# Designing a minibinder against a BlaI/MecI/CopY family regulator

The starting design is an 88-residue helical minibinder that lays its first two helices against the target, a BlaI/MecI/CopY family transcriptional regulator from Acidobacteriota. All structures and binding outcomes here are computational estimates, and none has been measured.

Target sequence: MSKEKDMLTDAELEIMQVIWEKGKATVRDVYETLNERRKVAYTTVLTMMKLLEHKGFLSRDDSERTHVYRPRRQRQRVVSAMVNDFVERVFQGASRPLLMHLIEENDLSAEEIDQLAELARRKKQ

Starting design: EETFEELAELQIDELFELMRELSDRFYDRREEAGMSDEEIAEAKLEIWESVLEAYIERTDEAFEEGDEEKLEREYEAVRDLLLEEFSQ

Predicted complex (target, then binder):
Amino acid sequence: MSKEKDMLTDAELEIMQVIWEKGKATVRDVYETLNERRKVAYTTVLTMMKLLEHKGFLSRDDSERTHVYRPRRQRQRVVSAMVNDFVERVFQGASRPLLMHLIEENDLSAEEIDQLAELARRKKQ
Amino acid sequence: EETFEELAELQIDELFELMRELSDRFYDRREEAGMSDEEIAEAKLEIWESVLEAYIERTDEAFEEGDEEKLEREYEAVRDLLLEEFSQ
Repeated sequence: MSKEKDMLTDAELEIMQVIWEKGKATVRDVYETLNERRKVAYTTVLTMMKLLEHKGFLSRDDSERTHVYRPRRQRQRVVSAMVNDFVERVFQGASRPLLMHLIEENDLSAEEIDQLAELARRKKQ
Repeated sequence: EETFEELAELQIDELFELMRELSDRFYDRREEAGMSDEEIAEAKLEIWESVLEAYIERTDEAFEEGDEEKLEREYEAVRDLLLEEFSQ
């Protein structure tokens, strides 16, 4: 799979953020959380979580009647990959080694890296 | 409510199995025609996303209304379209 195939859409990332925050979640948990902010169809959440499972971002625990999803990839690694991809595209790779060096030298936290990824997504709008 | 959600999960599981089987058979022949593994994976994902979008569009109203018979009817329509798409 190419790097672009491993990237999350904005909607997929929104779902992953909910699950990372909770540690585990059912489709209904995610649906209710998202609907606190905006209307989203239950079947949209269901299909996206199943697709995320297929893509290797989630695992589903079928031991209970209501299936519970857990993240299979760490938030920091996913966010770092998205920031790196953004830097490569915007700067055509020229600044990638320097930016990664600056991130490492400044001990950026997962929260700080997430803020950079959020800023990068906003610039695409 | 719980039974309705369980039915939708069953439908999605069945749809994924069917998509996997049909897309694998279809694109195995495309591999013989020289497509890279990456190109085949991208094509499969595009088809899967398209089918899932069709499922959402057809079932959203049934789910909002809690109409189990409509949910089953619309699922069957998506399944039949998928089967037709991969038949020659």

Most of the contact falls on the target helix that includes Y42 through H54. Binder helix 1 presses I12 and F16 against it, while the acidic E5, E6 and D13 pair with the target's R28, R65, K50 and R60. Binder helix 2 runs alongside, contributing W48, L52, Y55, I56 and F63. Each round mutates the current lead, the best design so far, and is judged against it.

## The two helices and their margins

Round 1 tries A8->M + A41->V, and computed binding goes down. Binder A8 only grazes the target's L46, and binder A41 has no stable contact. The variant yields no reliable pose, so crowding by the longer methionine is only a guess, and neither mutation can be singled out.

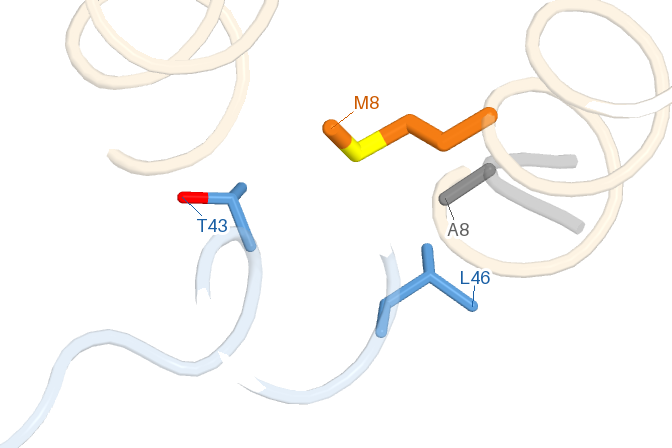
A8->M near target T43 and L46, with the old side chain in gray, the new one in orange and target residues in blue. In every panel, a dashed line is a polar contact in that particular model; the text goes by what most predictions agree on, which may be fewer bonds.

In round 2, D13->P makes a poorer predicted binder. The aspartate forms salt bridges with the target's K50 and R60. Proline removes that charge and can distort a helix, either of which could explain why the variant finds no convincing placement.

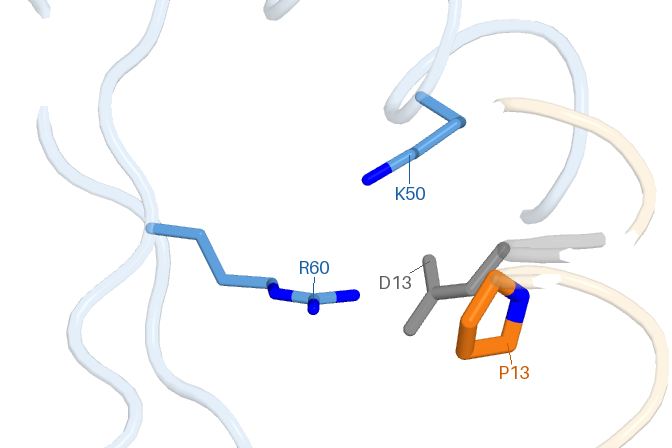
D13->P beside target K50 and R60, with the variant laid onto the earlier design's pose.

Round 3 brings L45->Q + D60->E, and computed binding rises sharply. Binder D60 just brushes the target's A41 and T43, whereas the longer glutamate packs against A41. Meanwhile, binder position 45 gives up its contact with target K55, and binder W48 leaves H54. Better reach at position 60 may help, as may a polar residue at an exposed position 45, but the effects are not separated. Both mutations enter the current lead.

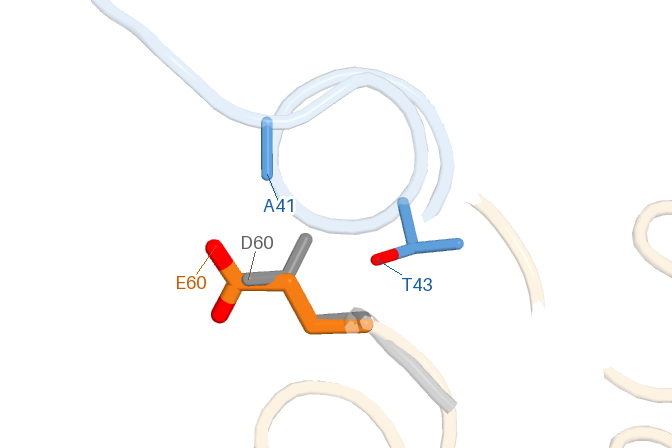
D60->E next to target A41 and T43.

With E60->Y in round 4, computed binding drops. Tyrosine rests on the target's A41 just as glutamate does, so the contacts do not explain the loss. This spot may prefer a flexible acid to a bulky ring.

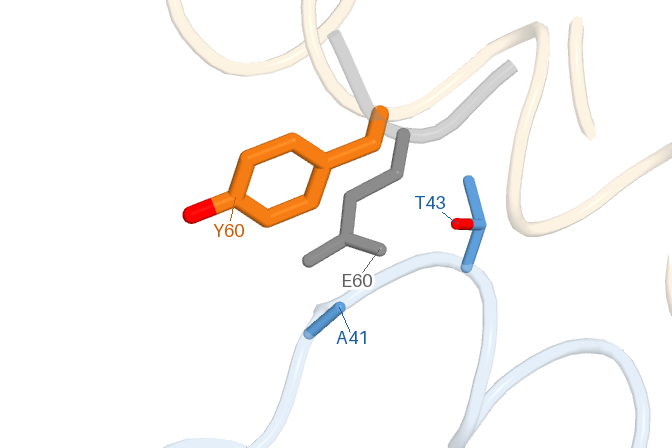
E60->Y next to target A41 and T43.

Round 5 combines E9->S + I56->Y, which is computed to be strongly unfavorable. In the current lead, binder E9 packs on the target's L46 and H67, hydrogen bonds to H67 and forms a salt bridge with R60. Binder I56 sits on target T44 and T47. Serine is probably too short for glutamate's job, and tyrosine may crowd the threonines, but there is no dependable pose to check either idea.

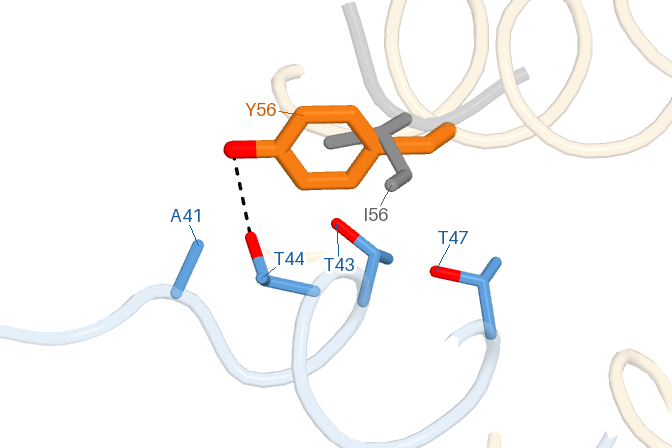
I56->Y among target A41, T43, T44 and T47.

## Helix 1 and the surface around target K50

Round 6 adds a hydroxyl with F16->Y, giving a poorer predicted binder. Phenylalanine lies across the target's K50, L51 and H54, while tyrosine keeps only H54. Binder E9 also loses its salt bridge to target R60, though it picks up packing on K50, and binder L52 reaches L51. The patch seems to suit a wholly nonpolar ring.

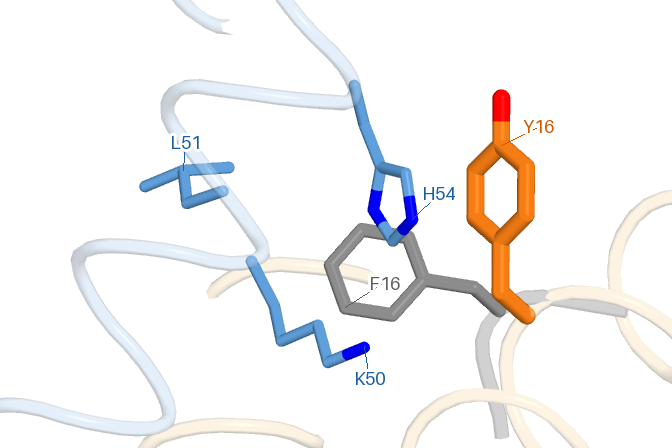
F16->Y against target K50, L51 and H54.

D13->E, in round 7, is computed to be unfavorable. Glutamate preserves the salt bridges to target K50 and R60, though binder E6 stops packing on target R65. Charge alone is evidently not enough here, and the shorter aspartate may hold the pairing in a better geometry.

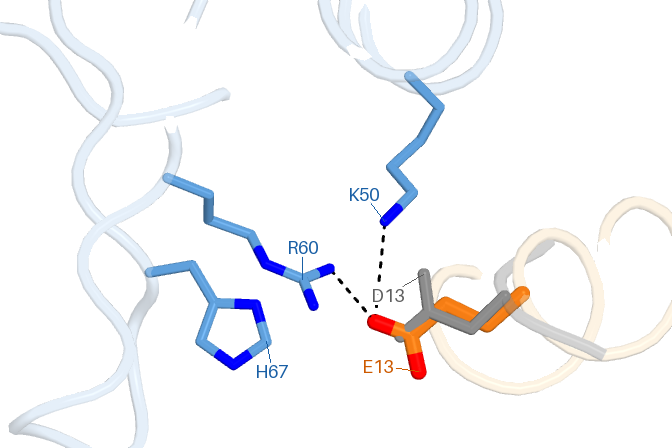
D13->E near target K50, R60 and H67.

Round 8 tests I12->L + I56->V, and computed binding falls steeply. Binder L12 keeps isoleucine's contacts with target L46 and K50 and adds T47. Binder V56 stays on T44 and T47, and W48 returns to H54. These contacts offer no explanation for the fall, a reminder that touching more residues need not mean fitting better.

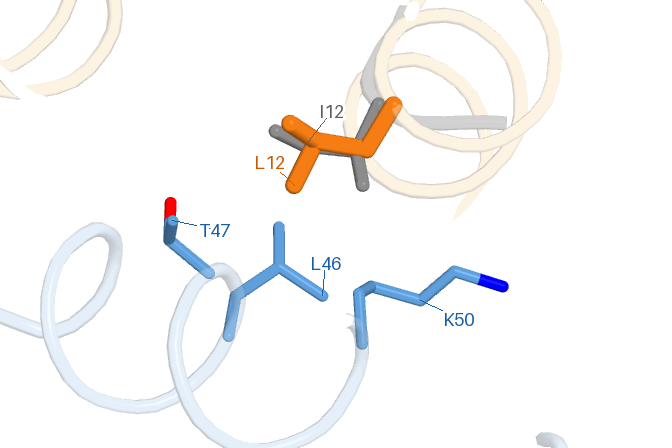
I12->L against target L46, T47 and K50.

## Charged and polar contacts across the interface

Round 9 reverses a charge with E60->R, and the result is a much poorer predicted binder. The glutamate's packing on target A41 is gone, and the arginine merely skims T44. Alongside the tyrosine result, this suggests that binder position 60 benefits from an acid, plausibly because the target's binding face is rich in positive charge.

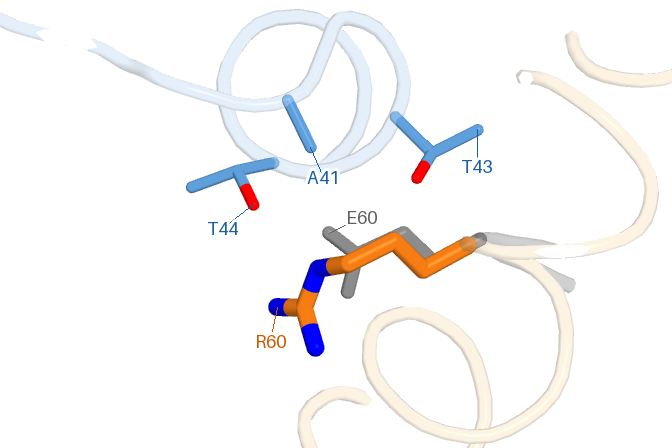
Binder E60->R near target A41, T43 and T44.

In round 10, E5->Q + E9->Q + I12->V + F63->L sends computed binding far down. The glutamines cannot make the salt bridges that binder E5 and E9 form with target R28 and R60. Valine and leucine also offer less surface than I12 and F63, the latter normally resting on target Y42 and T43. No credible pose emerges, and the cost cannot be divided among the mutations.

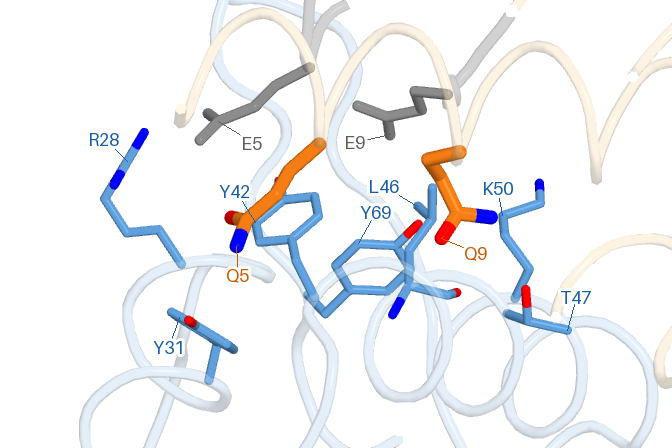
E9->Q and E5->Q, laid onto the earlier design's pose, with target residues including R28, Y42, L46 and K50.

F16->Q follows in round 11 and is computed to be highly unfavorable. Glutamine hydrogen bonds to the target's K50 but abandons the ring's packing on K50, L51 and H54. Binder W48 and L52 gain contact with H54 and L51, apparently without making up the difference. As with tyrosine, adding polarity here seems to cost useful nonpolar contact.

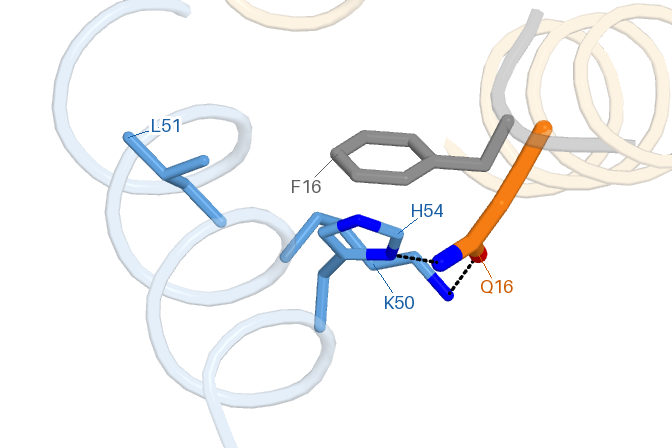
F16->Q beside target K50, L51 and H54.

Round 12 makes E2->K + E9->F + I12->V + E60->R, a far poorer predicted binder with no trustworthy pose. Binder E2, lightly touching target R65, turns positive, E9 loses the group that pairs with target R60 and H67, and I12 shrinks. Since E60->R alone is already very costly, this says little about the other mutations individually.

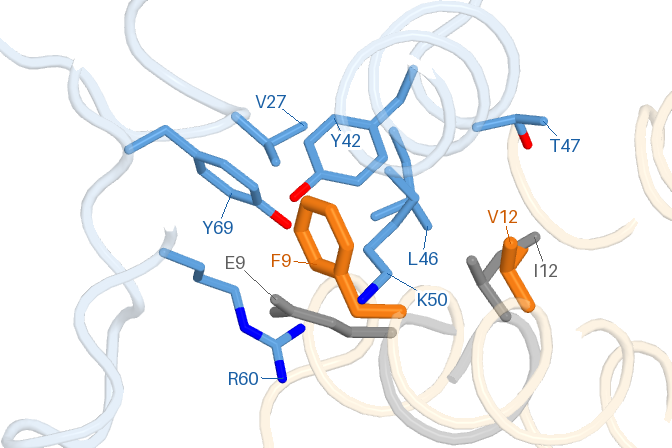
E9->F and I12->V, laid onto the earlier design's pose, with target residues including L46, T47, K50 and R60.

## The target's threonines and the neighboring anchors

Round 13 introduces I56->P, and computed binding goes up. Isoleucine covers the target's T44 and T47, while proline sits on T43 and T44. Binder Y55 gains contact with T43, and binder L52 with L51. Proline usually disturbs a helix, but here its compact ring, or a small bend in the backbone, may let helix 2 settle more snugly. P56 joins the current lead.

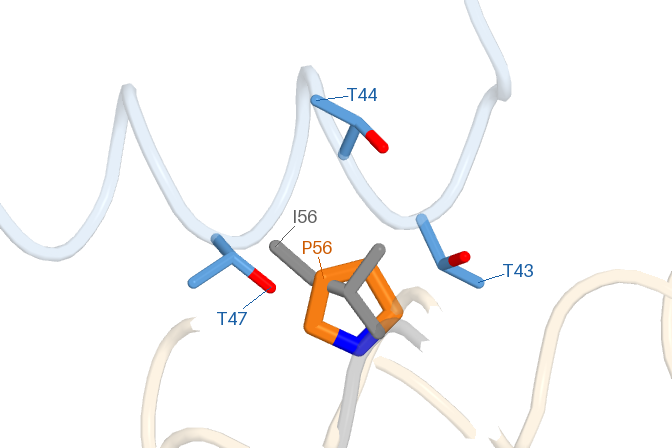
I56->P against target T43, T44 and T47.

For D13->A + Q45->F in round 14, computed binding drops heavily. Alanine cannot keep the salt bridges to target K50 and R60, and phenylalanine replaces a glutamine that has no lasting target contact. The pose becomes too uncertain to read. Losing D13 is a plausible cause given rounds 2 and 7, though F45 may contribute.

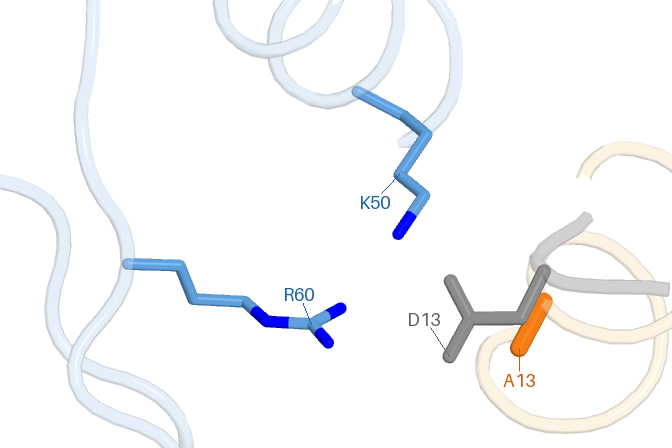
D13->A beside target K50 and R60.

Round 15 pairs I12->V + P56->L and produces a much poorer predicted binder. Valine holds target L46 and K50 but loses T47, while leucine touches the same threonines as proline. Binder Y55 comes off T43 and E6 stops packing on R65, although W48 and E49 gain contact with H54 and L51. A smaller residue at 12, a bulkier one at 56, or both may unsettle the fit.

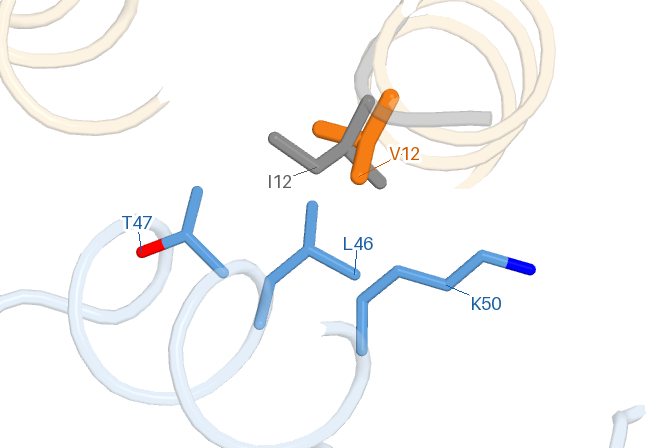
I12->V against target L46, T47 and K50.

## The rim and the binder's loops

In round 16, E2->L + R20->K + E49->K + L83->R gives a better predicted binder. None of the replaced residues has a persistent target contact. Afterward, binder K20 packs on the target's H54, W48 rejoins it there, and L2 grazes target R65, while K49 and R83 make no stable contact. Fuller coverage of H54 may help, but the W48 contact also appears in poorer variants, and no mutation is tested alone. All four carry forward.

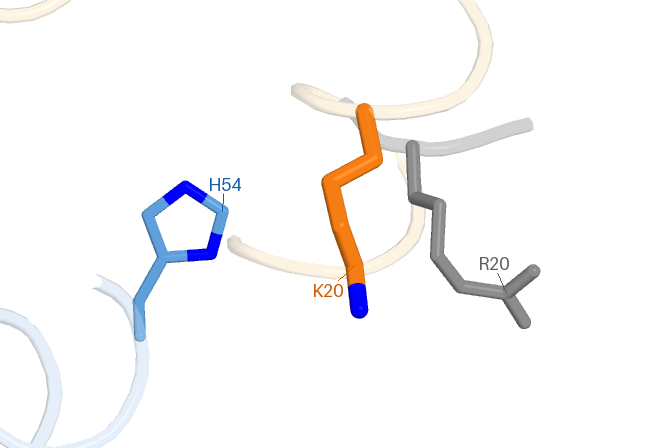
R20->K next to target H54.

Round 17 changes a binder loop with S36->T, and computed binding falls a long way. Neither serine nor threonine stays in touch with the target, yet the pose shifts and binder I12 loses target T47. The effect is presumably indirect, perhaps because the branched side chain alters how the loop positions the helices.

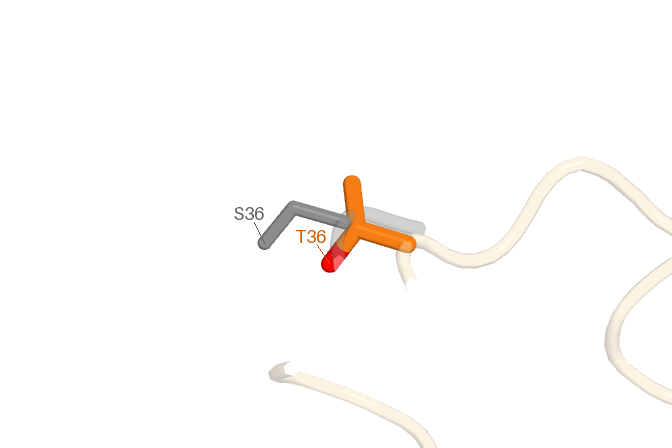
S36->T, with no target residue close enough to be drawn.

## What this target wants from a binder

The best design is the one from round 16, a far better predicted binder than the start, with a confidently modelled interface. It carries E2->L + R20->K + L45->Q + E49->K + I56->P + D60->E + L83->R.

Final design: ELTFEELAELQIDELFELMKELSDRFYDRREEAGMSDEEIAEAKQEIWKSVLEAYPERTEEAFEEGDEEKLEREYEAVRDLLREEFSQ

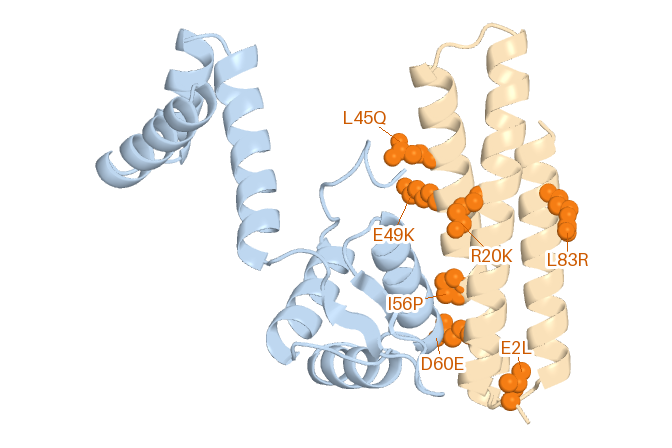
The final complex, with the target in pale blue, the binder in pale orange and side chains that differ from the start as orange spheres.

The predictions favor a nonpolar center bordered by acids. On binder helix 1, F16 covers the target's K50, L51 and H54, and I12 covers L46, T47 and K50. Around them, binder D13 pairs with target K50 and R60, E9 with R60 and H67, E5 with R28, and E6 with R65. Single mutations support phenylalanine at 16 and aspartate at 13. The case for keeping E5, E9 and I12 rests on their contacts and on combined mutations.

On helix 2, the predictions favor a compact proline at 56 over target T43 and T44, and glutamate at 60 beside target A41. Binder L52, Y55 and F63 supply further packing along the target helix, while W48 and helix 1's K20 meet H54.

They weigh against polar groups at binder position 16, lengthening or removing the acid at 13, and tyrosine or arginine at 60. They also favor leaving S36 alone, since even a conservative change away from the interface can move the modelled pose.